# Fitting a nanobody to a Thermococcaceae phosphoesterase

This site on a Thermococcaceae phosphoesterase consists mostly of loops that mix charged and hydrophobic side chains. A binder must cover greasy surface while compensating polar groups for the water they lose.

Target sequence: MLIGVLSDTHFPKAYFPDRVLRFFEEKKVKYIIHAGDITEKQLLDLLESVAPVIAVKGNADRIDLPEEETLKVQGKLILVLHGHNFLSLDTQNLTYKALEEDADILIFGHTHRPYYNKITAMGKEVVLLNPGSPTLPRMSEPTVAILNVGRDIDVTFHVVWKI

Starting nanobody: QVQLQESGGGLVQAGGSLRLSCAVSGSSFSKLDVGWYRQAPGKQREFVASILANGDTGYRDSVKGRFTISRDNAKNTVYLQMNSLKPEDTAVYYCNAEKSILGFPLGGDDYWGQGTQVTVSS

Predicted structure:
């Protein structure tokens, strides 16, 4: 099952490239996950035209969204949060948060940087994923991610001007 | 508090090399992520290369294999070695720094240098 993942779009302050919408549509993603800092509802409406959207509230958001969301697909539990509520946003804190919620995958944003790690802790394997930002990247190219959930969990990063 | 100073830009023929330097002062250099960006006239500023406090590096695809980023913690300096330069590498090159906690920018504060011109003639 393919899921489109993006974060930290800061729309309309930052321009959102239409090619991201076409890319998710061409991939036939089943869901789109937005890990926060959106910031206007118009962007959510554009994403919804492609697939059902799961979105969480980032520190820059004023729209009514949950702080965290969960999605269960293919027997895997996905936890989505932005990350701005951690006093220290690090691998240990993210891993412990995922373990507390029995999540197989934790998707976060806030840093504007693509990040992927697979960590085994307490006898459980946890995937940590930040898609980066398609509009305002930090120390990286502008990216989105494709999450493929099945027997295995696979993540690919896609540079916006290459899609 | 943190100050960045770029140097090493100039005019070079295509296929030539330059080494840019970013000298960092004012804060704990060993805890900074440092990156290079560039901006050509009429274009948006774009990412070139980064080196994290832990030594991990990242590159824009168009410069992979030609450019090498490195850091010298003893000199509080980050270098960008640019080989096999092409006319499309012509731009003002900027150094950028931010505090590193899993790549998390604390408070959103980052620091920029003034830029150094790189011109690659055919």
């Amino acid at each position: 099952m393919l899921i489109g993942v993006l974060s930290d779009t800061h729309f309309p302050k930052a321009y959102f490239p239409d090619r991201v919408l076409r890319f998710f549509e061409e991939k036939k993603v089943k869901y789109i996950i937005h890990a926060g800092d959106i910031t206007e509802k118009q962007l959510l409406d554009l994403l919804e035209s492609v697939a059902p959207v799961i979105a969480v509230k980032g520190n820059a958001d004023r729209i009514d969204l949950p702080e965290e969301e969960t999605l269960k697909v293919q027997g895997k539990l996905i936890l989505v949060l932005h990350g701005h509520n951690f006093l220290s946003l690090d691998t240990q804190n993210l891993t412990y948060k995922a373990l507390e919620e029995d999540a197989d995958i934790l998707i976060f944003g806030h840093t504007h940087r693509p990040y992927y790690n697979k960590i085994t802790a307490m006898g459980k394997e946890v995937v940590l994923l930040n898609p980066g930002s398609p509009t305002l990247p930090r120390m990286s190219e502008p990216t989105v991610a494709i999450l493929n959930v099945g027997r295995d969990i696979d993540v690919t990063f896609h540079v916006v001007w290459k899609i | 508090q943190v100050q960045l100073q770029e140097s090493g830009g100039g005019l070079v023929q295509a296929g030539g090399s330059l080494r840019l330097s970013c000298a960092v002062s004012g804060s704990s250099f060993s805890k900074l992520d440092v990156g290079w960006y560039r901006q050509a006239p009429g274009k948006q500023r774009e990412f070139v290369a980064s080196i994290l406090a832990n030594g991990d590096t990242g590159y824009r695809d168009s410069v992979k294999g030609r450019f090498t980023i490195s850091r010298d913690n003893a000199k509080n300096t980050v270098y960008l070695q640019m080989n096999s330069l092409k006319p499309e590498d012509t731009a003002v090159y900027y150094c950028n720094a931010e505090k590193s906690i899993l790549g998390f920018p604390l408070g959103g504060d980052d620091y920029w240098g003034q830029g150094t011109q790189v011109t690659v003639s055919s």

All structures and binding outcomes here are computed, not measured. Numbering is sequential along each chain, without an antibody scheme. Substitutions are made in the running best, initially the starting nanobody.

## 1. p.Leu102Gly

Binder Leu102, in CDR3, grazes target Leu89 and Asp90. Does p.Leu102Gly impair binding?

Result: No; predicted binding is about the same, and the substitution is not retained. Gly102 has no steady contact, while binder Phe104 adds target Asp90 and Tyr115, and binder Pro105 adds target Arg113. The leucine seems dispensable.

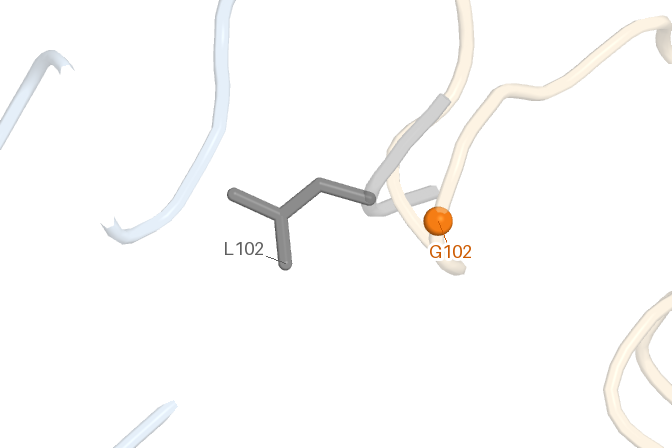
p.Leu102Gly, with the old binder overlaid on the new pose: old side chains are gray, new ones orange and target residues blue, though none is close enough here. Throughout, dashed lines are the polar contacts of just the one model drawn; the text follows the consensus of the predictions, so the two can differ.

## 2. p.Gly35Met + p.Leu102Phe + p.Phe104Met

Binder Gly35 (CDR1) brushes target Met139. In CDR3, Leu102 grazes target Leu89 and Asp90, and Phe104 rests against target Leu89 and His110. What is the binding consequence of this variant?

Result: Greatly reduced predicted binding. No reliable pose emerges, and the effects of the three substitutions cannot be separated.

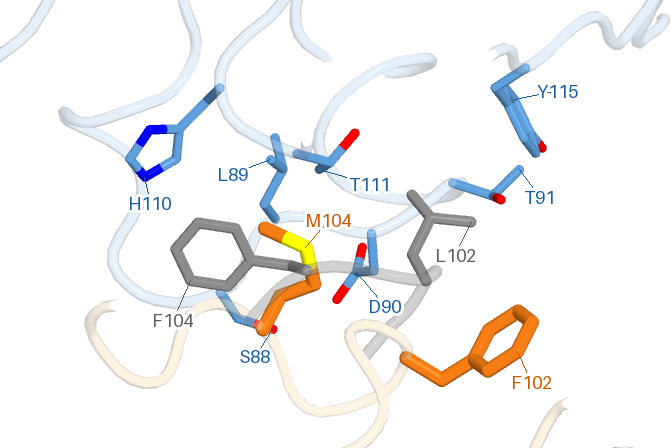
p.Phe104Met + p.Leu102Phe on the earlier pose, near target Leu89, Asp90 and His110.

## 3. p.Thr57Ile

Binder Thr57, in CDR2, makes no steady target contact. Is p.Thr57Ile expected to enhance or reduce affinity?

Result: Expected to do neither, so the running best stands. Ile57 also lacks a steady partner, which may explain the tolerance, although binder Leu52 now meets target Met139.

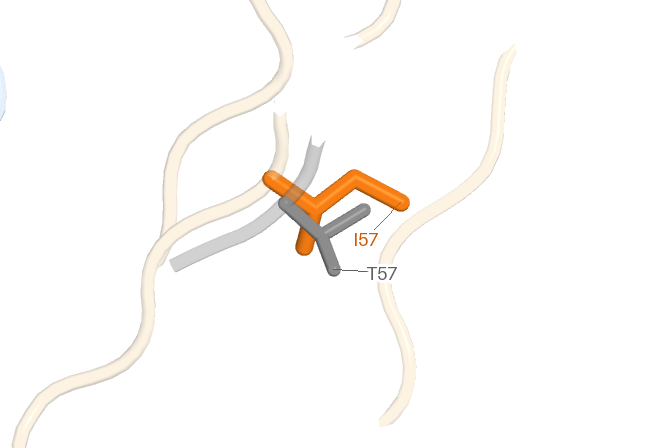
p.Thr57Ile, with no target residue close enough to draw.

## 4. p.Ser50Asn + p.Ala97Leu + p.Leu102Glu

Binder Ser50 (CDR2) lies against target Met139 and hydrogen-bonds to its backbone. In CDR3, Ala97 skims that methionine, and Leu102 skims target Leu89 and Asp90. Would you keep this variant or drop it?

Result: Drop it; predicted binding suffers badly, with no dependable pose. Disturbing the serine's hydrogen bond is one possible cause among several.

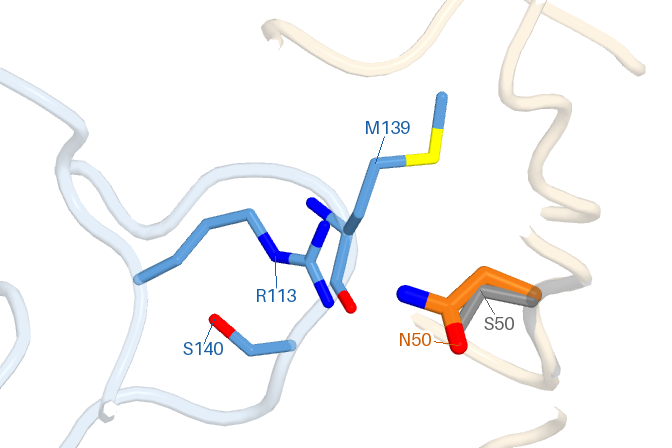
p.Ser50Asn on the earlier pose, near target Arg113, Met139 and Ser140.

## 5. p.Ala97Trp

Binder Ala97 only just reaches target Met139. Does p.Ala97Trp lose or gain affinity relative to the running best?

Result: It loses much of its predicted affinity. Without a trustworthy pose, contacts cannot explain why tryptophan fares poorly in this sequence background.

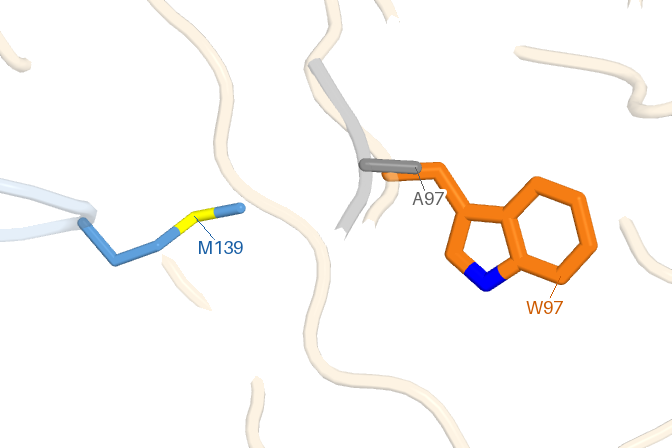
p.Ala97Trp on the earlier pose, beside target Met139.

## 6. p.Gly35Phe

Binder Gly35 lightly touches target Met139. Does p.Gly35Phe impair binding?

Result: Yes, predicted binding is severely impaired, and the pose is uncertain. There may be little room for a large side chain here, consistent with variant 2.

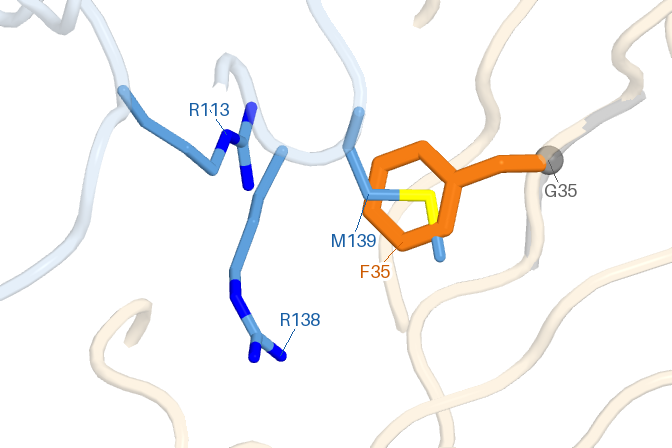
p.Gly35Phe on the earlier pose, near target Arg113, Arg138 and Met139.

## 7. p.Glu98Thr

Binder Glu98, in CDR3, forms a salt bridge with target Arg138 and leans on target Met139. How would you summarise this substitution's effect on binding?

Result: Sharply reduced predicted binding, without a reliable pose. Neutral threonine cannot form the salt bridge, which probably accounts for the loss.

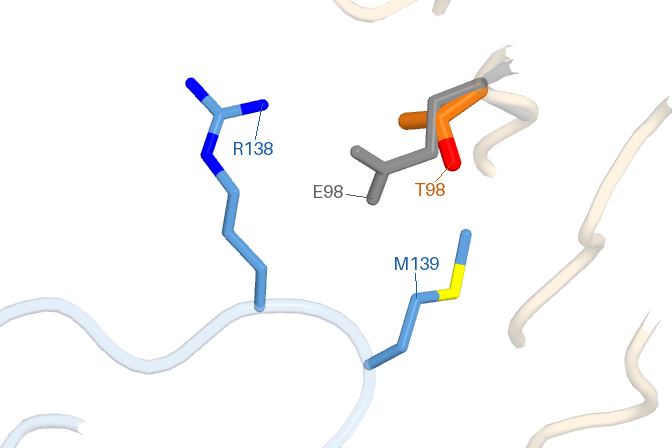
p.Glu98Thr on the earlier pose, near target Arg138 and Met139.

## 8. p.Val34Ala + p.Asn96Thr + p.Glu98Pro

Binder Val34 (CDR1) and Asn96 (CDR3) graze target Met139, while binder Glu98 pairs with target Arg138. Is this combination expected to enhance or reduce affinity?

Result: Expected to reduce it greatly; no convincing pose appears. Proline removes the charge and constrains the backbone, a plausible cause, though the other substitutions may contribute.

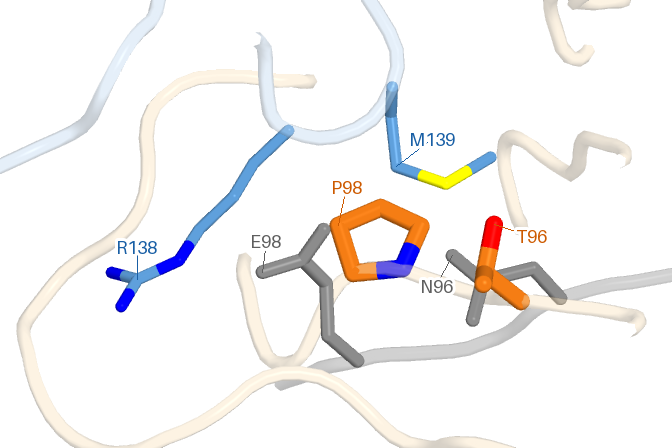
p.Glu98Pro + p.Asn96Thr, with target Arg138 and Met139.

## 9. p.Gly108Ser

Binder Gly108, in CDR3, has no lasting target contact. Would you keep p.Gly108Ser or drop it?

Result: Either way; predicted binding hardly shifts, and the starting design remains the running best. Ser108 finds no steady partner. Binder Phe104 adds contacts with target Asp90, Leu94 and Phe108, without evident benefit.

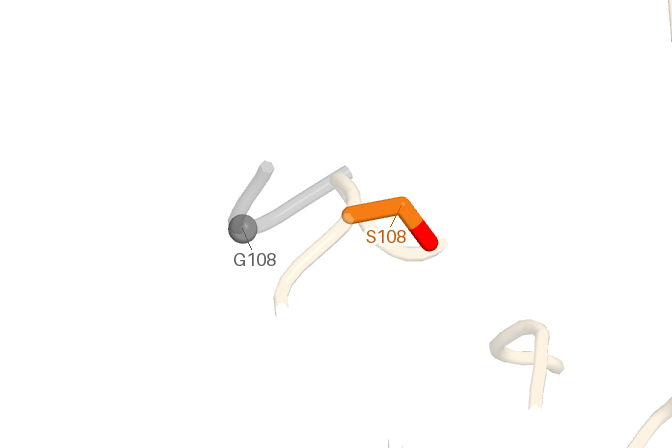
p.Gly108Ser, with the old binder overlaid on the new pose and no target residue within drawing range.

## 10. p.Gly58Asn + p.Ala97Trp + p.Gly107Pro

Binder Gly58 (CDR2) and Gly107 (CDR3) lack steady contacts, and binder Ala97 brushes target Met139. Does this variant lose or gain affinity?

Result: It gains predicted affinity and becomes the running best. The pose shifts: Pro107 settles against target Thr111, Asn58 grazes target Met139, and Trp97 skims target Arg138 and Met139. Binder Arg60 loses its packing and salt bridge with target Glu141.

Proline may stiffen CDR3, and the new pose may accommodate the tryptophan that fares poorly alone. No single substitution can take the credit.

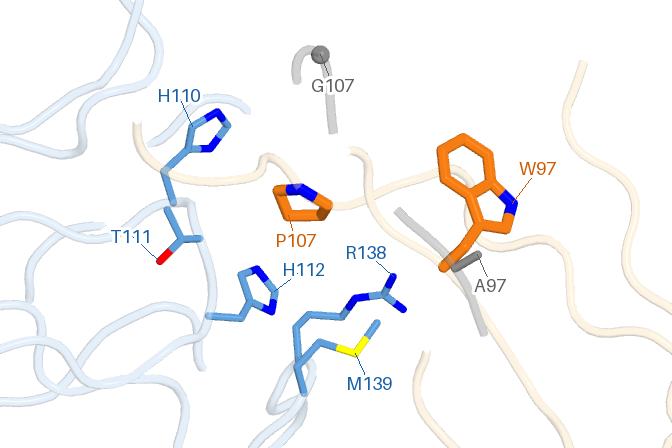
p.Gly107Pro + p.Ala97Trp, with the old binder overlaid on the new pose, near target Thr111, Arg138 and Met139.

## 11. p.Ser50Ala + p.Glu98Arg + p.Gly103Glu

Binder Ser50 hydrogen-bonds to target Met139, and binder Glu98 now bridges target Arg113 and Arg138. Gly103, in CDR3, grazes target Leu89 and Asp90. Do these substitutions impair binding?

Result: Yes, modelled binding is heavily impaired, leaving no reliable pose. Arg98 probably repels the target arginines, though losing the serine hydroxyl or adding an acid near target Asp90 could also hurt.

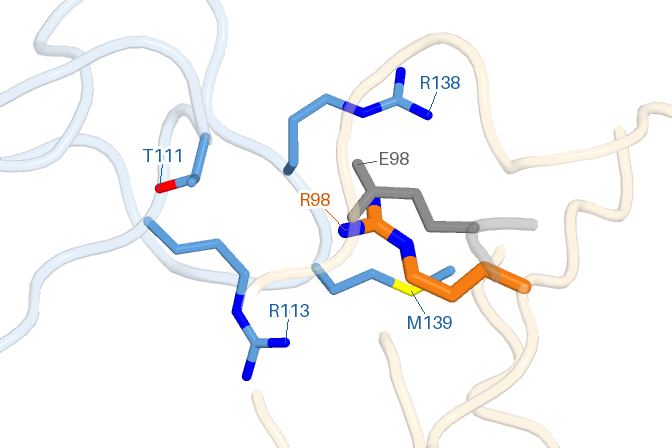
p.Glu98Arg, with target Arg113, Arg138 and Met139.

## 12. p.Trp97Ala + p.Glu98Asn + p.Phe104Leu

Binder Trp97 skims target Arg138 and Met139, and binder Glu98 pairs with both target arginines. Binder Phe104 nestles among target Leu89, Asp90, Leu94, Phe108, Thr111 and Tyr115, sharing a backbone hydrogen bond with that Leu89. What is the consequence for binding?

Result: Much weaker predicted binding. Ala97 has no steady contact, Asn98 merely brushes target Met139, and Leu104 just reaches target Leu89 and His110. Lost salt bridges and lost packing probably both matter.

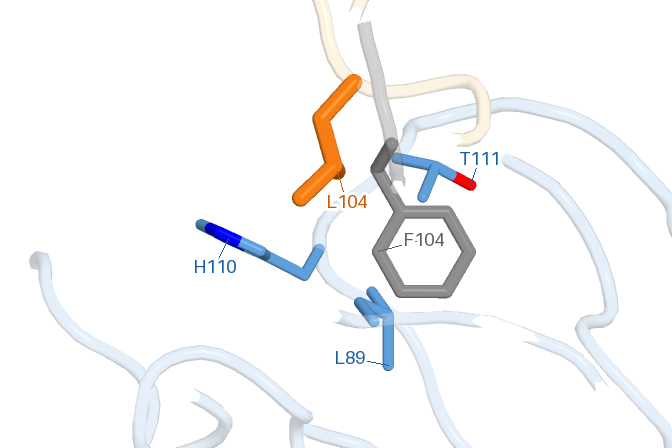
p.Phe104Leu, with the old binder overlaid on the new pose, near target Leu89, His110 and Thr111.

## 13. p.Phe104Leu

Binder Phe104 occupies the largely hydrophobic patch around target Leu89, Leu94 and Phe108. Is p.Phe104Leu alone expected to enhance or reduce affinity?

Result: Expected to reduce it. Leu104 retains only target Asp90 and Tyr115, losing the backbone hydrogen bond. Gains elsewhere, including a hydrogen bond from binder Gln44 to target Tyr15's backbone, do not compensate. Leucine probably covers the patch less fully than the aromatic ring.

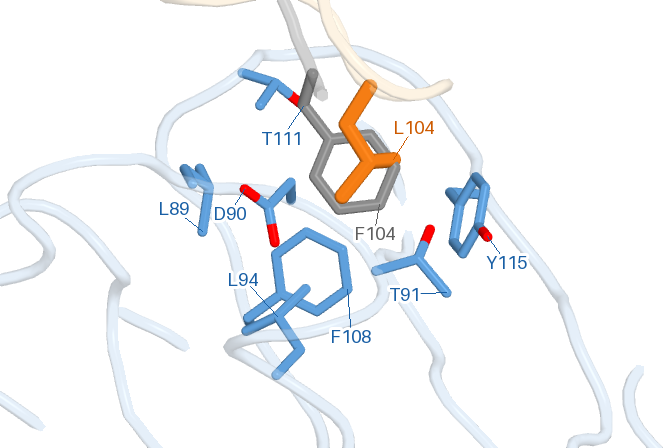
p.Phe104Leu, with target Leu89, Asp90, Leu94, Phe108 and Tyr115.

## 14. p.Glu98Asp

Binder Glu98 forms salt bridges with target Arg113 and Arg138 and lies against target Arg138 and Met139. Would you keep p.Glu98Asp or drop it?

Result: Keep it; predicted binding improves greatly, making this the running best. Asp98 preserves those contacts. Binder Leu52 now meets target Met139, binder Asn58 hydrogen-bonds to that methionine's backbone, and binder Asn96 presses against target Arg138. The shorter acid may draw its neighbours closer to the target.

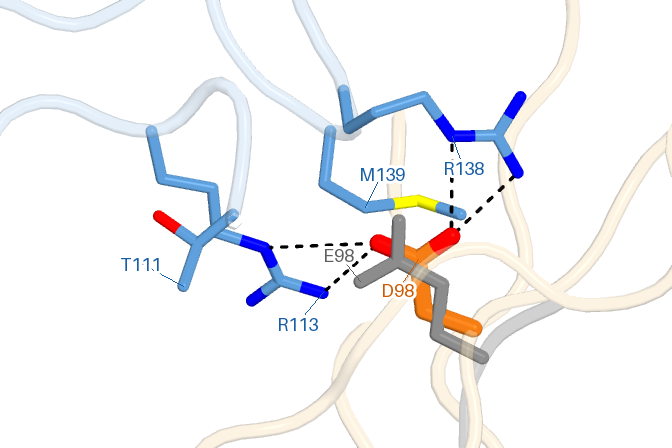
p.Glu98Asp, with target Arg113, Arg138 and Met139.

## 15. p.Val34Phe + p.Asn96Glu + p.Asp98Val

Binder Val34 grazes target Met139, binder Asn96 rests on target Arg138, and binder Asp98 pairs with both target arginines. Does this variant lose or gain affinity?

Result: It loses predicted affinity steeply and has no dependable pose. Valine cannot form the salt bridges, a likely cause, though the accompanying substitutions may share responsibility.

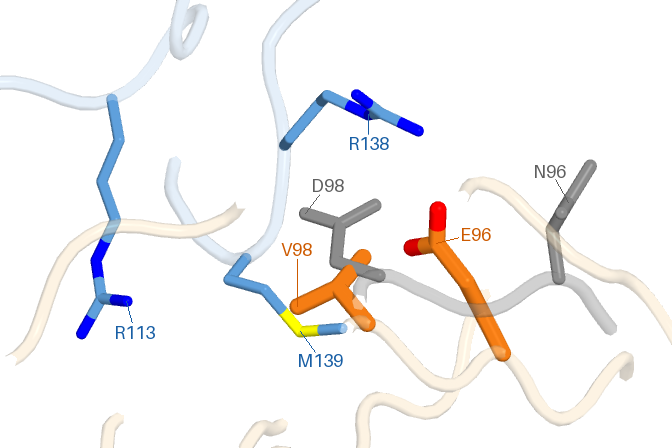
p.Asp98Val + p.Asn96Glu, with target Arg113, Arg138 and Met139.

## What this target wants from a binder

The overall best is variant 14, carrying p.Gly58Asn + p.Ala97Trp + p.Glu98Asp + p.Gly107Pro. It is predicted to bind far better than the start, with a confidently modelled interface.

Final sequence: QVQLQESGGGLVQAGGSLRLSCAVSGSSFSKLDVGWYRQAPGKQREFVASILANGDTNYRDSVKGRFTISRDNAKNTVYLQMNSLKPEDTAVYYCNWDKSILGFPLPGDDYWGQGTQVTVSS

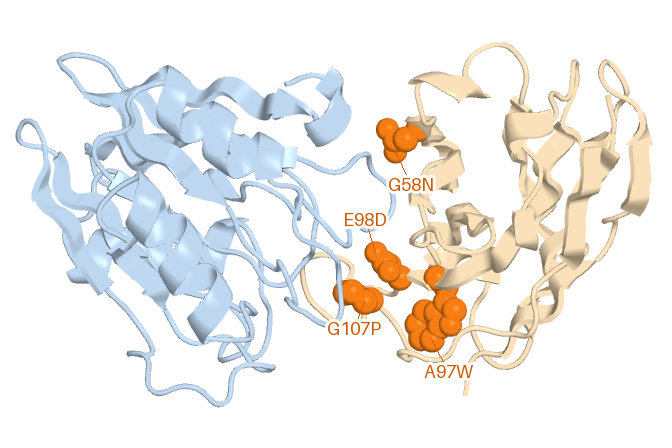
The final complex, with the target pale blue, the binder pale orange and side chains differing from the start as orange spheres.

The predictions favor an acid at binder position 98, preferably aspartate, facing target Arg113 and Arg138, with binder Asp33 also pairing with target Arg113. They favor phenylalanine over leucine at binder position 104, against target Leu89, Phe108 and Tyr115.

The best model also surrounds target Met139: binder Phe47 and Leu52 supply hydrophobic packing, while binder Tyr37, Ser50 and Asn58 hydrogen-bond to its backbone. Binder Asn58, Trp97 and Pro107 are supported only as a set.

Single substitutions tried at binder positions 57, 102 and 108 matter little. The predictions argue against bulk at binder position 35, tryptophan at 97 on its own, and a neutral or positive side chain at 98.